Target, a probable nicotinate-nucleotide adenylyltransferase from a Lachnospiraceae bacterium: MFVSGKQGGNRTMDKKKVGILGGTFDPVHLGHLILAENAYSQFGLDVVLLMPSGNPPHKSAGEITSKEHRNTMVQLAIDDNRHLKLSVFEQERDGYIYTADTLKLLRENNEDCDYYFIVGGDALMSMDKWYHPERIFAQAVVLAAVRDDVDDVALKERAEFYKQNYNADVRLLKIPAVEISSSVIRDRVNAGKSIKYLVPKDVERYIYNNKLYS

Starting minibinder, 94 residues: GKEDIIEKAKELIREGQERFDELAKGSDDMALYYELEGIMQELMEVMIELYQKYGDRLSEEKRERAEEILEEIEKSQNYEEMKELVEEAIEIFS

The predicted pose of the binder on its target:
Amino acid sequence: MFVSGKQGGNRTMDKKKVGILGGTFDPVHLGHLILAENAYSQFGLDVVLLMPSGNPPHKSAGEITSKEHRNTMVQLAIDDNRHLKLSVFEQERDGYIYTADTLKLLRENNEDCDYYFIVGGDALMSMDKWYHPERIFAQAVVLAAVRDDVDDVALKERAEFYKQNYNADVRLLKIPAVEISSSVIRDRVNAGKSIKYLVPKDVERYIYNNKLYS
Amino acid sequence: GKEDIIEKAKELIREGQERFDELAKGSDDMALYYELEGIMQELMEVMIELYQKYGDRLSEEKRERAEEILEEIEKSQNYEEMKELVEEAIEIFS
């Protein structure tokens, strides 16, 4: 039988599940890929968008690697993974692009999608201090990263706080206990230290060939 | 009152500056990133409120400049551009 149970009929709730991983990605690294892949697998997502910022709020303090370089590195990092995709959506508008506006526009333009906003545990701990966090909760399920080797009671209690006080859908995303950061990678390159296995092979080569972070 | 709104803007700048300074040192902390983004949104709303409630009390010259500042705040590309505009607006209303 070629025609499965996905034929017509009453299928108004069959929505595509789309993860959103925001960041500067300067550079993208294995920590980002671990987050995206685990979100994909644990929550049955259809795709995870890695969404580089265009104008980070701190851009004027010092130069951030060009969006063209950051985009290229993200694409190189995910070339071997069919369910991770680069999105330049936050780079295509004038002015500063606010996260809540991004999620609202994505949902409005893609009514057949459900969005999953991926954050670190530290971000979840402080989200009630963000400006009108209910605007994010209204547009997406929040996936908050937690180390899979700890029972993080504080993070669980925080997730429950958002559920009770904001009617939020907050879920814990379990990840391996591996700590990698872009700033450490930038510092290592500047110091002539190895970044092997902190970034994918093609990203490492790209950094050296373009003399980034030296 | 007017002074309460101005003091709120000054407090937001102090809080924003703390997050900006850490991000400028190269921090990858996305919590700081989103907090600073939120401070920018709140600054914009506070300045709109200040103008809506007290803009008519300004001289014509100051009112015209305050209107320009609000338009430029909405087009700001980053925190530092917004901060400079907010500081000028505070001076105008002070």
């Amino acid at each position: 039988m070629f025609v499965s149970g996905k034929q017509g009929g009453n299928r108004t709730m069959d929505k595509k599940k789309v993860g959103i991983l925001g960041g500067t990605f300067d550079p993208v690294h294995l920590g980002h890929l671990i987050l995206a892949e685990n979100a994909y697998s644990q929550f049955g997502l259809d795709v995870v968008l890695l969404m580089p910022s265009g104008n980070p709020p701190h851009k004027s303090a010092g130069e951030i690697t060009s969006k063209e370089h950051r985009n290229t590195m993200v694409q190189l990092a995910i070339d071997d993974n069919r369910h991770l995709k680069l999105s330049v959506f936050e780079q295509e508008r004038d002015g500063y692009i606010y996260t809540a506006d991004t999620l609202k526009l994505l949902r409005e333009n893609n009514e057949d999608c459900d969005y999953y906003f991926i954050v670190g545990g530290d971000a979840l701990m402080s989200m009630d201090k963000w400006y009108h966090p209910e605007r994010i909760f209204a547009q997406a399920v929040v996936l908050a990263a937690v180390r899979d080797d700890v029972d993080d009671v504080a993070l669980k209690e925080r997730a429950e706080f958002y559920k009770q006080n904001y009617n939020a859908d907050v879920r814990l995303l379990k990840i391996p206990a591996v700590e990698i950061s872009s700033s450490v990678i930038r510092d290592r390159v500047n110091a002539g230290k190895s970044i092997k296995y902190l970034v994918p092979k093609d990203v490492e080569r790209y950094i050296y060939n373009n003399k980034l972070y030296s | 009152g007017k002074e309460d709104i101005i003091e709120k803007a000054k407090e937001l700048i102090r809080e924003g500056q703390e997050r900006f300074d850490e991000l400028a040192k190269g921090s990858d902390d996305m919590a700081l990133y989103y907090e600073l983004e939120g401070i920018m949104q709140e600054l914009m709303e506070v300045m709109i409120e200040l103008y809506q409630k007290y803009g008519d009390r300004l001289s014509e010259e100051k009112r015209e400049r305050a209107e320009e500042i609000l338009e430029e705040i909405e087009k700001s590309q980053n925190y530092e551009e917004m901060k400079e505009l907010v500081e000028e607006a505070i001076e105008i209303f002070s």

The site spans target loops around P57, Y96 and Y131, a strand containing F117, and helix starts near A123 and S183. The binder meets it mainly through helix 2, helped by helix 1 and two loops. Every structure and binding verdict here is computed, not measured. Each candidate edits the baseline, the best design so far.

## Candidate 1

What verdict would you give F20->M/E42->Q/S76->A/E80->A?

Prediction: Unfavourable; binding goes down. In helix 1, M20 keeps target H58 but loses A61, and helix 2's Q42 leaves target Y131. Loop residue A76 preserves a backbone hydrogen bond to target Y96. Binder positions 78 and 80 both stop bonding to target S60, which may contribute.

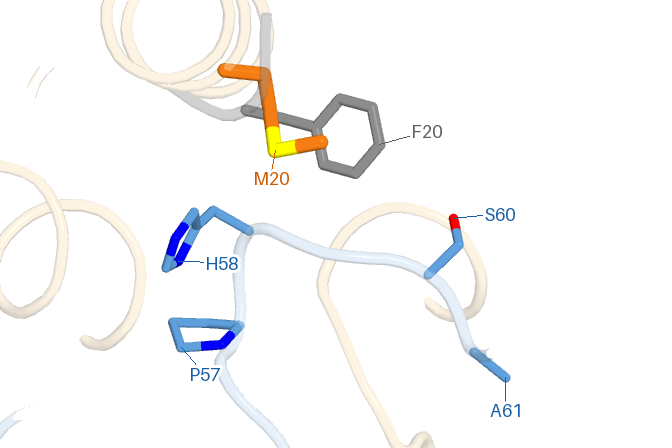
F20->M near target H58 and A61, with the old side chain gray, the new orange and target residues blue. Dashes in these pictures mark polar contacts in a single prediction; the description keeps to bonds found in a majority of the models.

## Candidate 2

Would F20->L/A31->L/E37->D/N78->E be a step backward?

Prediction: Yes, binding worsens sharply, with no reliable placement of the binder. Helix 2's E37 hydrogen-bonds to target Y96 and T99 in the baseline, and shorter aspartate may not reach. Leucine could also crowd target A123, where A31 sits. Neither explanation is isolated.

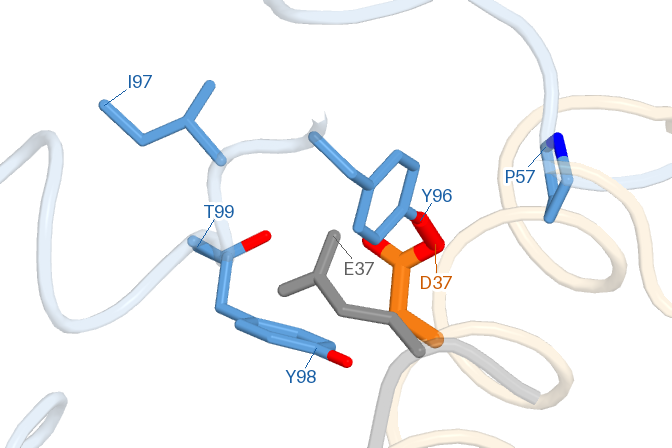
E37->D near target Y96, Y98 and T99.

## Candidate 3

Does F20->Y/Y33->H/E42->Q/Y79->F compromise binding?

Prediction: Yes, severely. Helix 2's H33 bonds to target Y96 but gives up P56, while Y20 loses target A61. F79, in helix 4, retains the backbone bond to target P57, yet nearby N78 and E80 lose their bonds to target S60. The blame cannot be assigned to one edit.

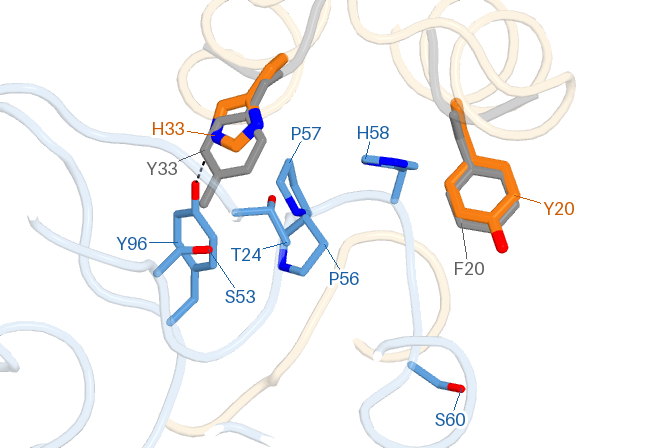
Y33->H and F20->Y near target P56, P57, H58 and Y96.

## Candidate 4

How would you rate A24->S/M30->E/S76->A/Y79->F?

Prediction: Favourable; binding goes up. In helix 2, M30 rests on target G23, whereas E30 lies against target V119 and A123 and hydrogen-bonds to the G120 backbone. Giving that backbone a polar partner plausibly helps, though the edits share the credit. Helix 1's S24 only grazes the target, and A76 and F79 keep their backbone bonds. All four edits enter the baseline.

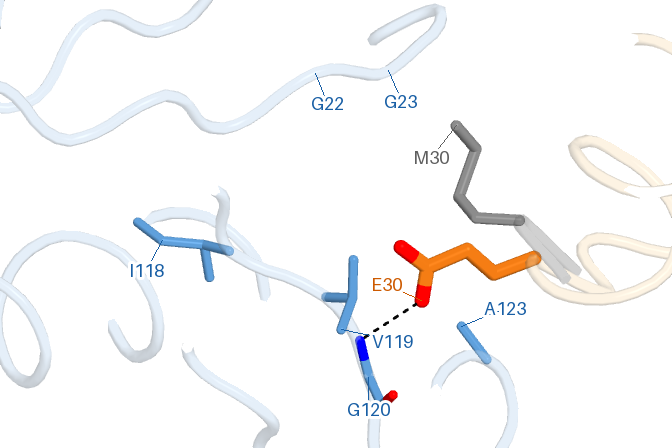
M30->E near target V119, G120 and A123.

## Candidate 5

Would F20->H set this binder back?

Prediction: No, it is more like standing still. Histidine preserves helix 1's packing against target H58 and adds a hydrogen bond to its backbone. Either ring seems adequate, and F20 stays.

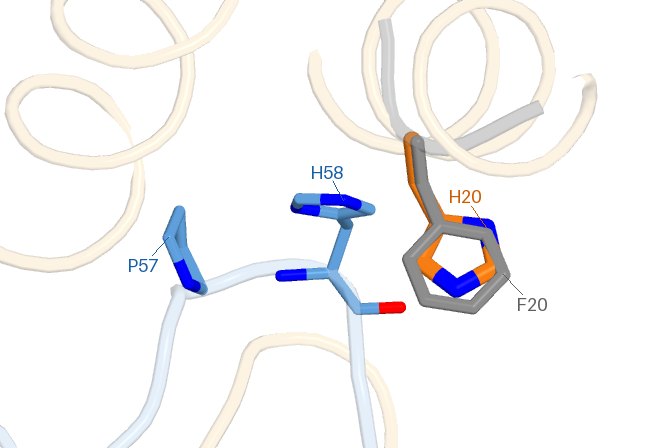
F20->H beside target P57 and H58.

## Candidate 6

Does Q77->R compromise binding relative to the baseline?

Prediction: No, it roughly matches it. This loop glutamine only brushes the target around N55 and G95. Arginine settles against target N55 without evident benefit, so Q77 remains.

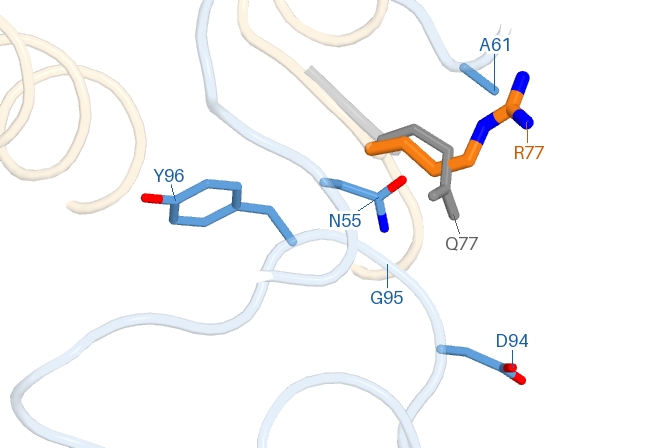
Q77->R near target N55, D94 and G95.

## Candidate 7

What is your verdict on Y34->H/Q41->I/M44->R/Q77->W?

Prediction: Very unfavourable; binding drops steeply. In helix 2, the smaller H34 keeps target W130 but loses F117 and T99. R44 abandons target Y98, and unedited E37 loses target T99. I41 and W77 both add packing on target Y96, apparently too little to offset the disrupted centre.

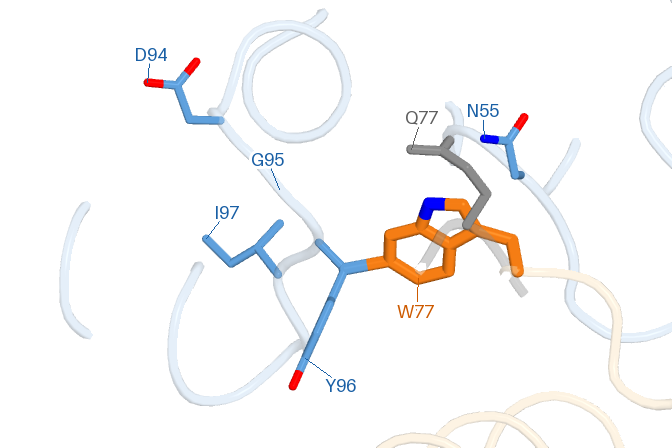
Q77->W near target N55 and Y96.

## Candidate 8

Would A76->N be a step backward?

Prediction: Yes, binding worsens. The binder loop loses its backbone hydrogen bond to target Y96, and M40 loses its packing on the same residue. Asparagine may favour a loop shape that misaligns the two backbones.

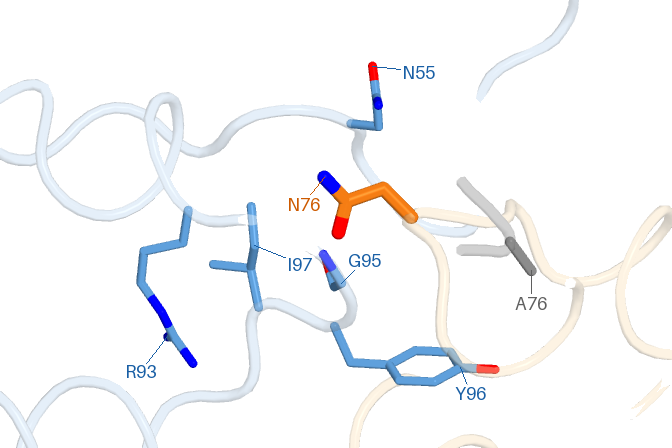
A76->N near target G95 and Y96, with the old binder overlaid on the new pose.

## Candidate 9

Does G38->E weaken binding?

Prediction: No, it is a large improvement. Glycine in helix 2 scarcely reaches target Y131. Glutamate packs against target W130 and Y131 and hydrogen-bonds to the backbone of Y131 and H132. It likely fills a gap while satisfying backbone NH groups, and may steady the helix too. Binder L12 and E15 now engage target Y131 as Q41 and E45 release it. E38 joins the baseline.

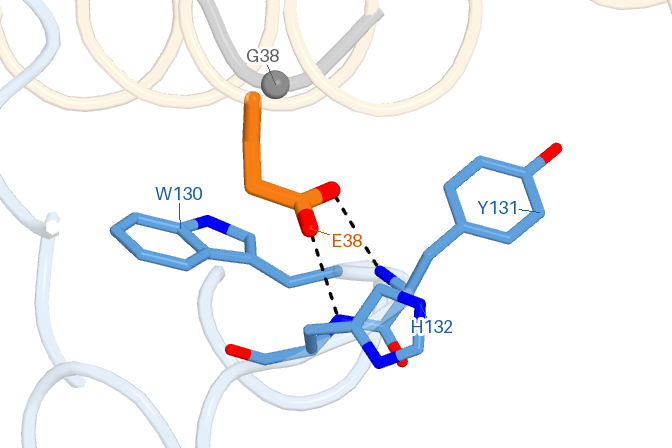
G38->E beside target W130, Y131 and H132.

## Candidate 10

What verdict would you give Y33->L?

Prediction: Neutral; binding is about flat. This helix 2 tyrosine covers target P56 and P57, while leucine covers only P57. Nonpolar contact with that proline appears sufficient. Y33 is retained.

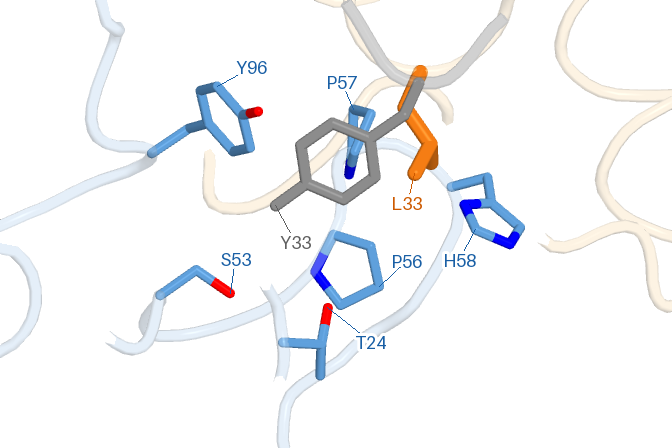
Y33->L near target P56 and P57.

## Candidate 11

Would A76->G cost this binder ground?

Prediction: Yes, binding declines. As with asparagine, the loop's backbone bond and M40's packing on target Y96 both disappear. Q77 also loses its bond to target N55. Glycine may loosen a loop that alanine or serine holds in position.

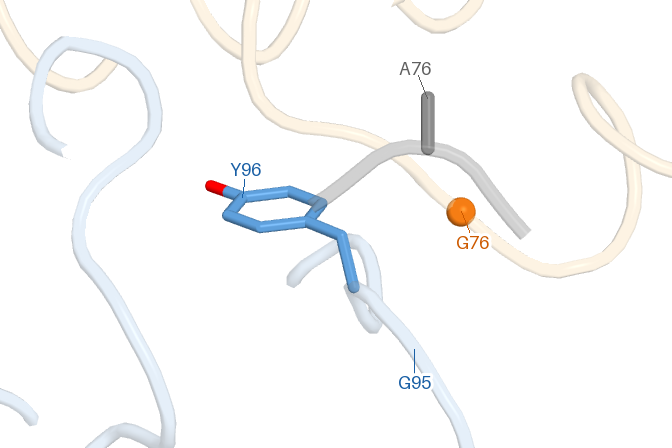
A76->G beside target G95 and Y96.

## Candidate 12

Does L12->F/L36->I/K75->L/Q77->E compromise binding?

Prediction: Yes, badly. Helix 1's F12 still meets target Y131, but binder E38 stops packing there. Helix 2's I36 keeps target P57 and loses H58. L75, in helix 3, reaches target D94, while neighbouring E77 and N78 lose bonds to target N55 and K59. The losses are too scattered to single out a cause.

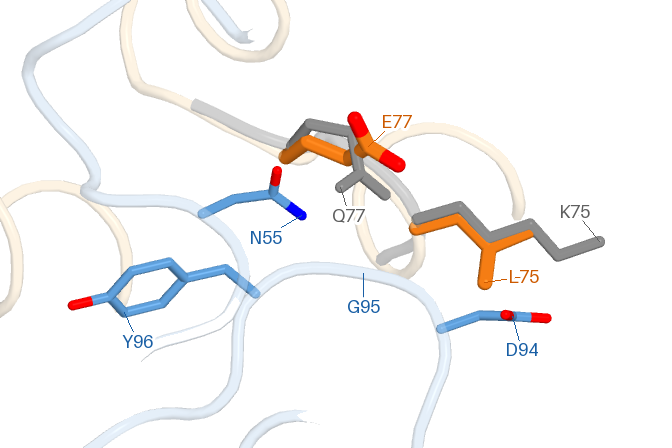
Q77->E and K75->L near target N55, D94 and G95.

## Candidate 13

How would you judge E15->Q/G26->M/M40->F/Q77->N?

Prediction: Strongly unfavourable; no dependable pose emerges. In the baseline, helix 2's M40 nestles among target P57, Y96 and Y98, where a rigid ring might not fit. Replacing G26 could also strain the loop near target S183. Without a pose, both remain guesses.

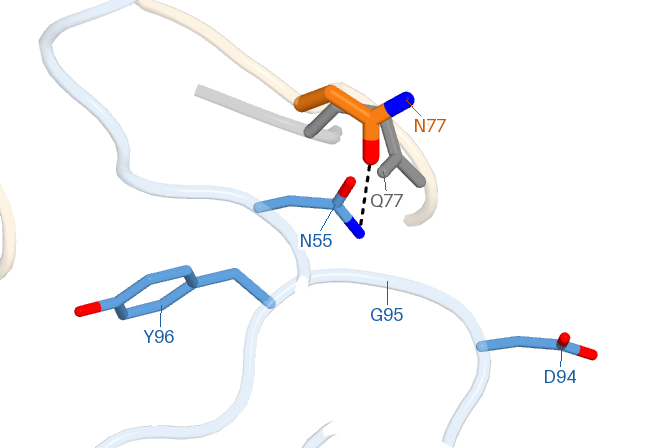
Q77->N near target N55 and G95.

## Candidate 14

Would D28->H/Y33->I/E35->H/Q41->M be a step backward?

Prediction: Yes, binding worsens. Loop residue D28 hydrogen-bonds to target S181, S182 and S183 at a helix start, a natural home for a carboxylate. H28 makes no lasting contact. In helix 2, I33 loses target P56, while H35 and M41 trade bonds to target S126 and D101 for packing. Together, these polar losses probably outweigh the gains.

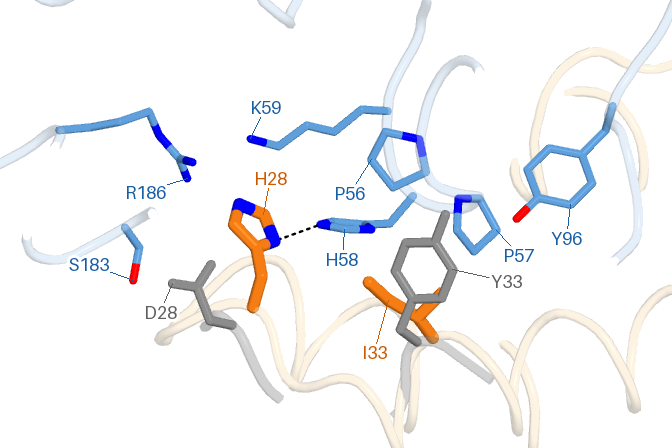
D28->H and Y33->I near target P57, S183 and R186.

## Candidate 15

Does L12->A/E35->M/Q41->N/Q77->R compromise binding?

Prediction: Yes, greatly, and the binder shifts. A12 loses target Y131, and M35 cannot replace glutamate's bond to target S126. The shorter N41 leaves target Y98 and D101 for the backbone of K129 and W130. R77 is neutral alone on an earlier baseline, so suspicion leans toward the other edits.

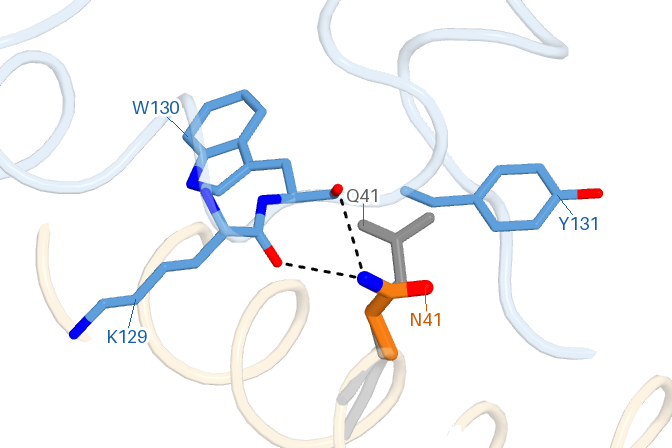
Q41->N near target K129, W130 and Y131, with the old binder overlaid on the new pose.

## Candidate 16

What verdict would you give L23->H?

Prediction: Very unfavourable; binding falls sharply. This helix 1 position still packs against target H58, so local contacts do not explain the drop. Farther away, binder D28, E38 and Q41 lose contacts with target S181, Y131 and D101, respectively. A polar ring may subtly disturb how the helices sit.

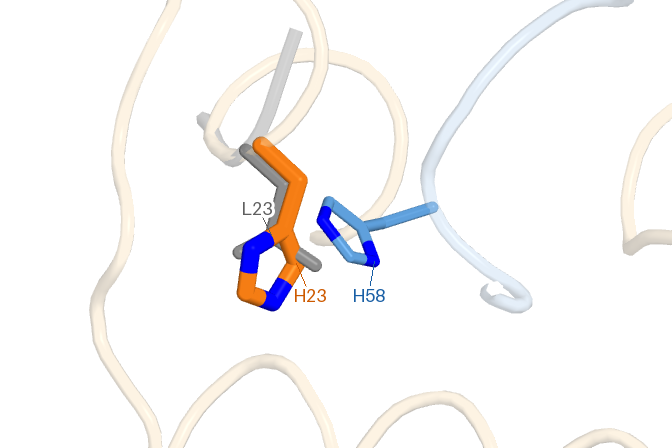
L23->H beside target H58.

## What this target favours

Candidate 9 is the best overall, carrying A24->S/M30->E/G38->E/S76->A/Y79->F, and is predicted to bind far better than the start.

Final sequence: GKEDIIEKAKELIREGQERFDELSKGSDDEALYYELEEIMQELMEVMIELYQKYGDRLSEEKRERAEEILEEIEKAQNFEEMKELVEEAIEIFS

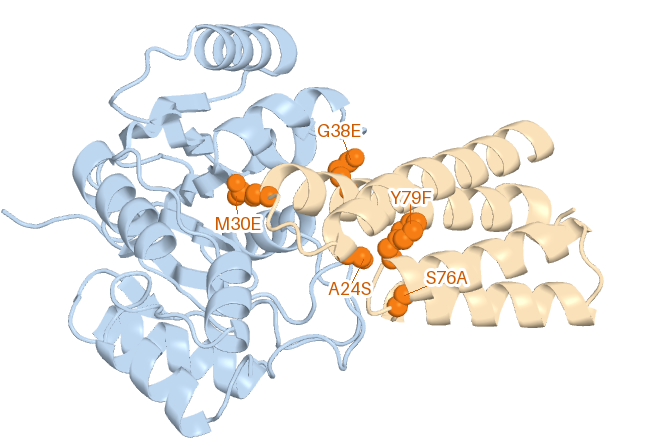
The final complex, with the target pale blue, the binder pale orange and side chains that differ from the start as orange spheres.

The predictions favour acidic side chains that reach the target's backbone. The clearest case is binder E38 at target Y131 and H132. D28 at target S182 and S183, E30 at G120 and E37 at T99 fit the pattern, though none is tested alone.

Around these, the models favour nonpolar packing: binder Y34 on target F117 and W130, M40 and M44 on Y98, and L23 on H58. Alanine at binder position 76 preserves the backbone pairing with target Y96. There is some freedom elsewhere, with phenylalanine or histidine at 20, tyrosine or leucine at 33, and glutamine or arginine at 77.

The predictions argue against histidine at 23, glycine or asparagine at 76, and glycine at 38. More tentatively, they discourage combinations that shorten or remove the acidic anchors or disturb helix 2's packing.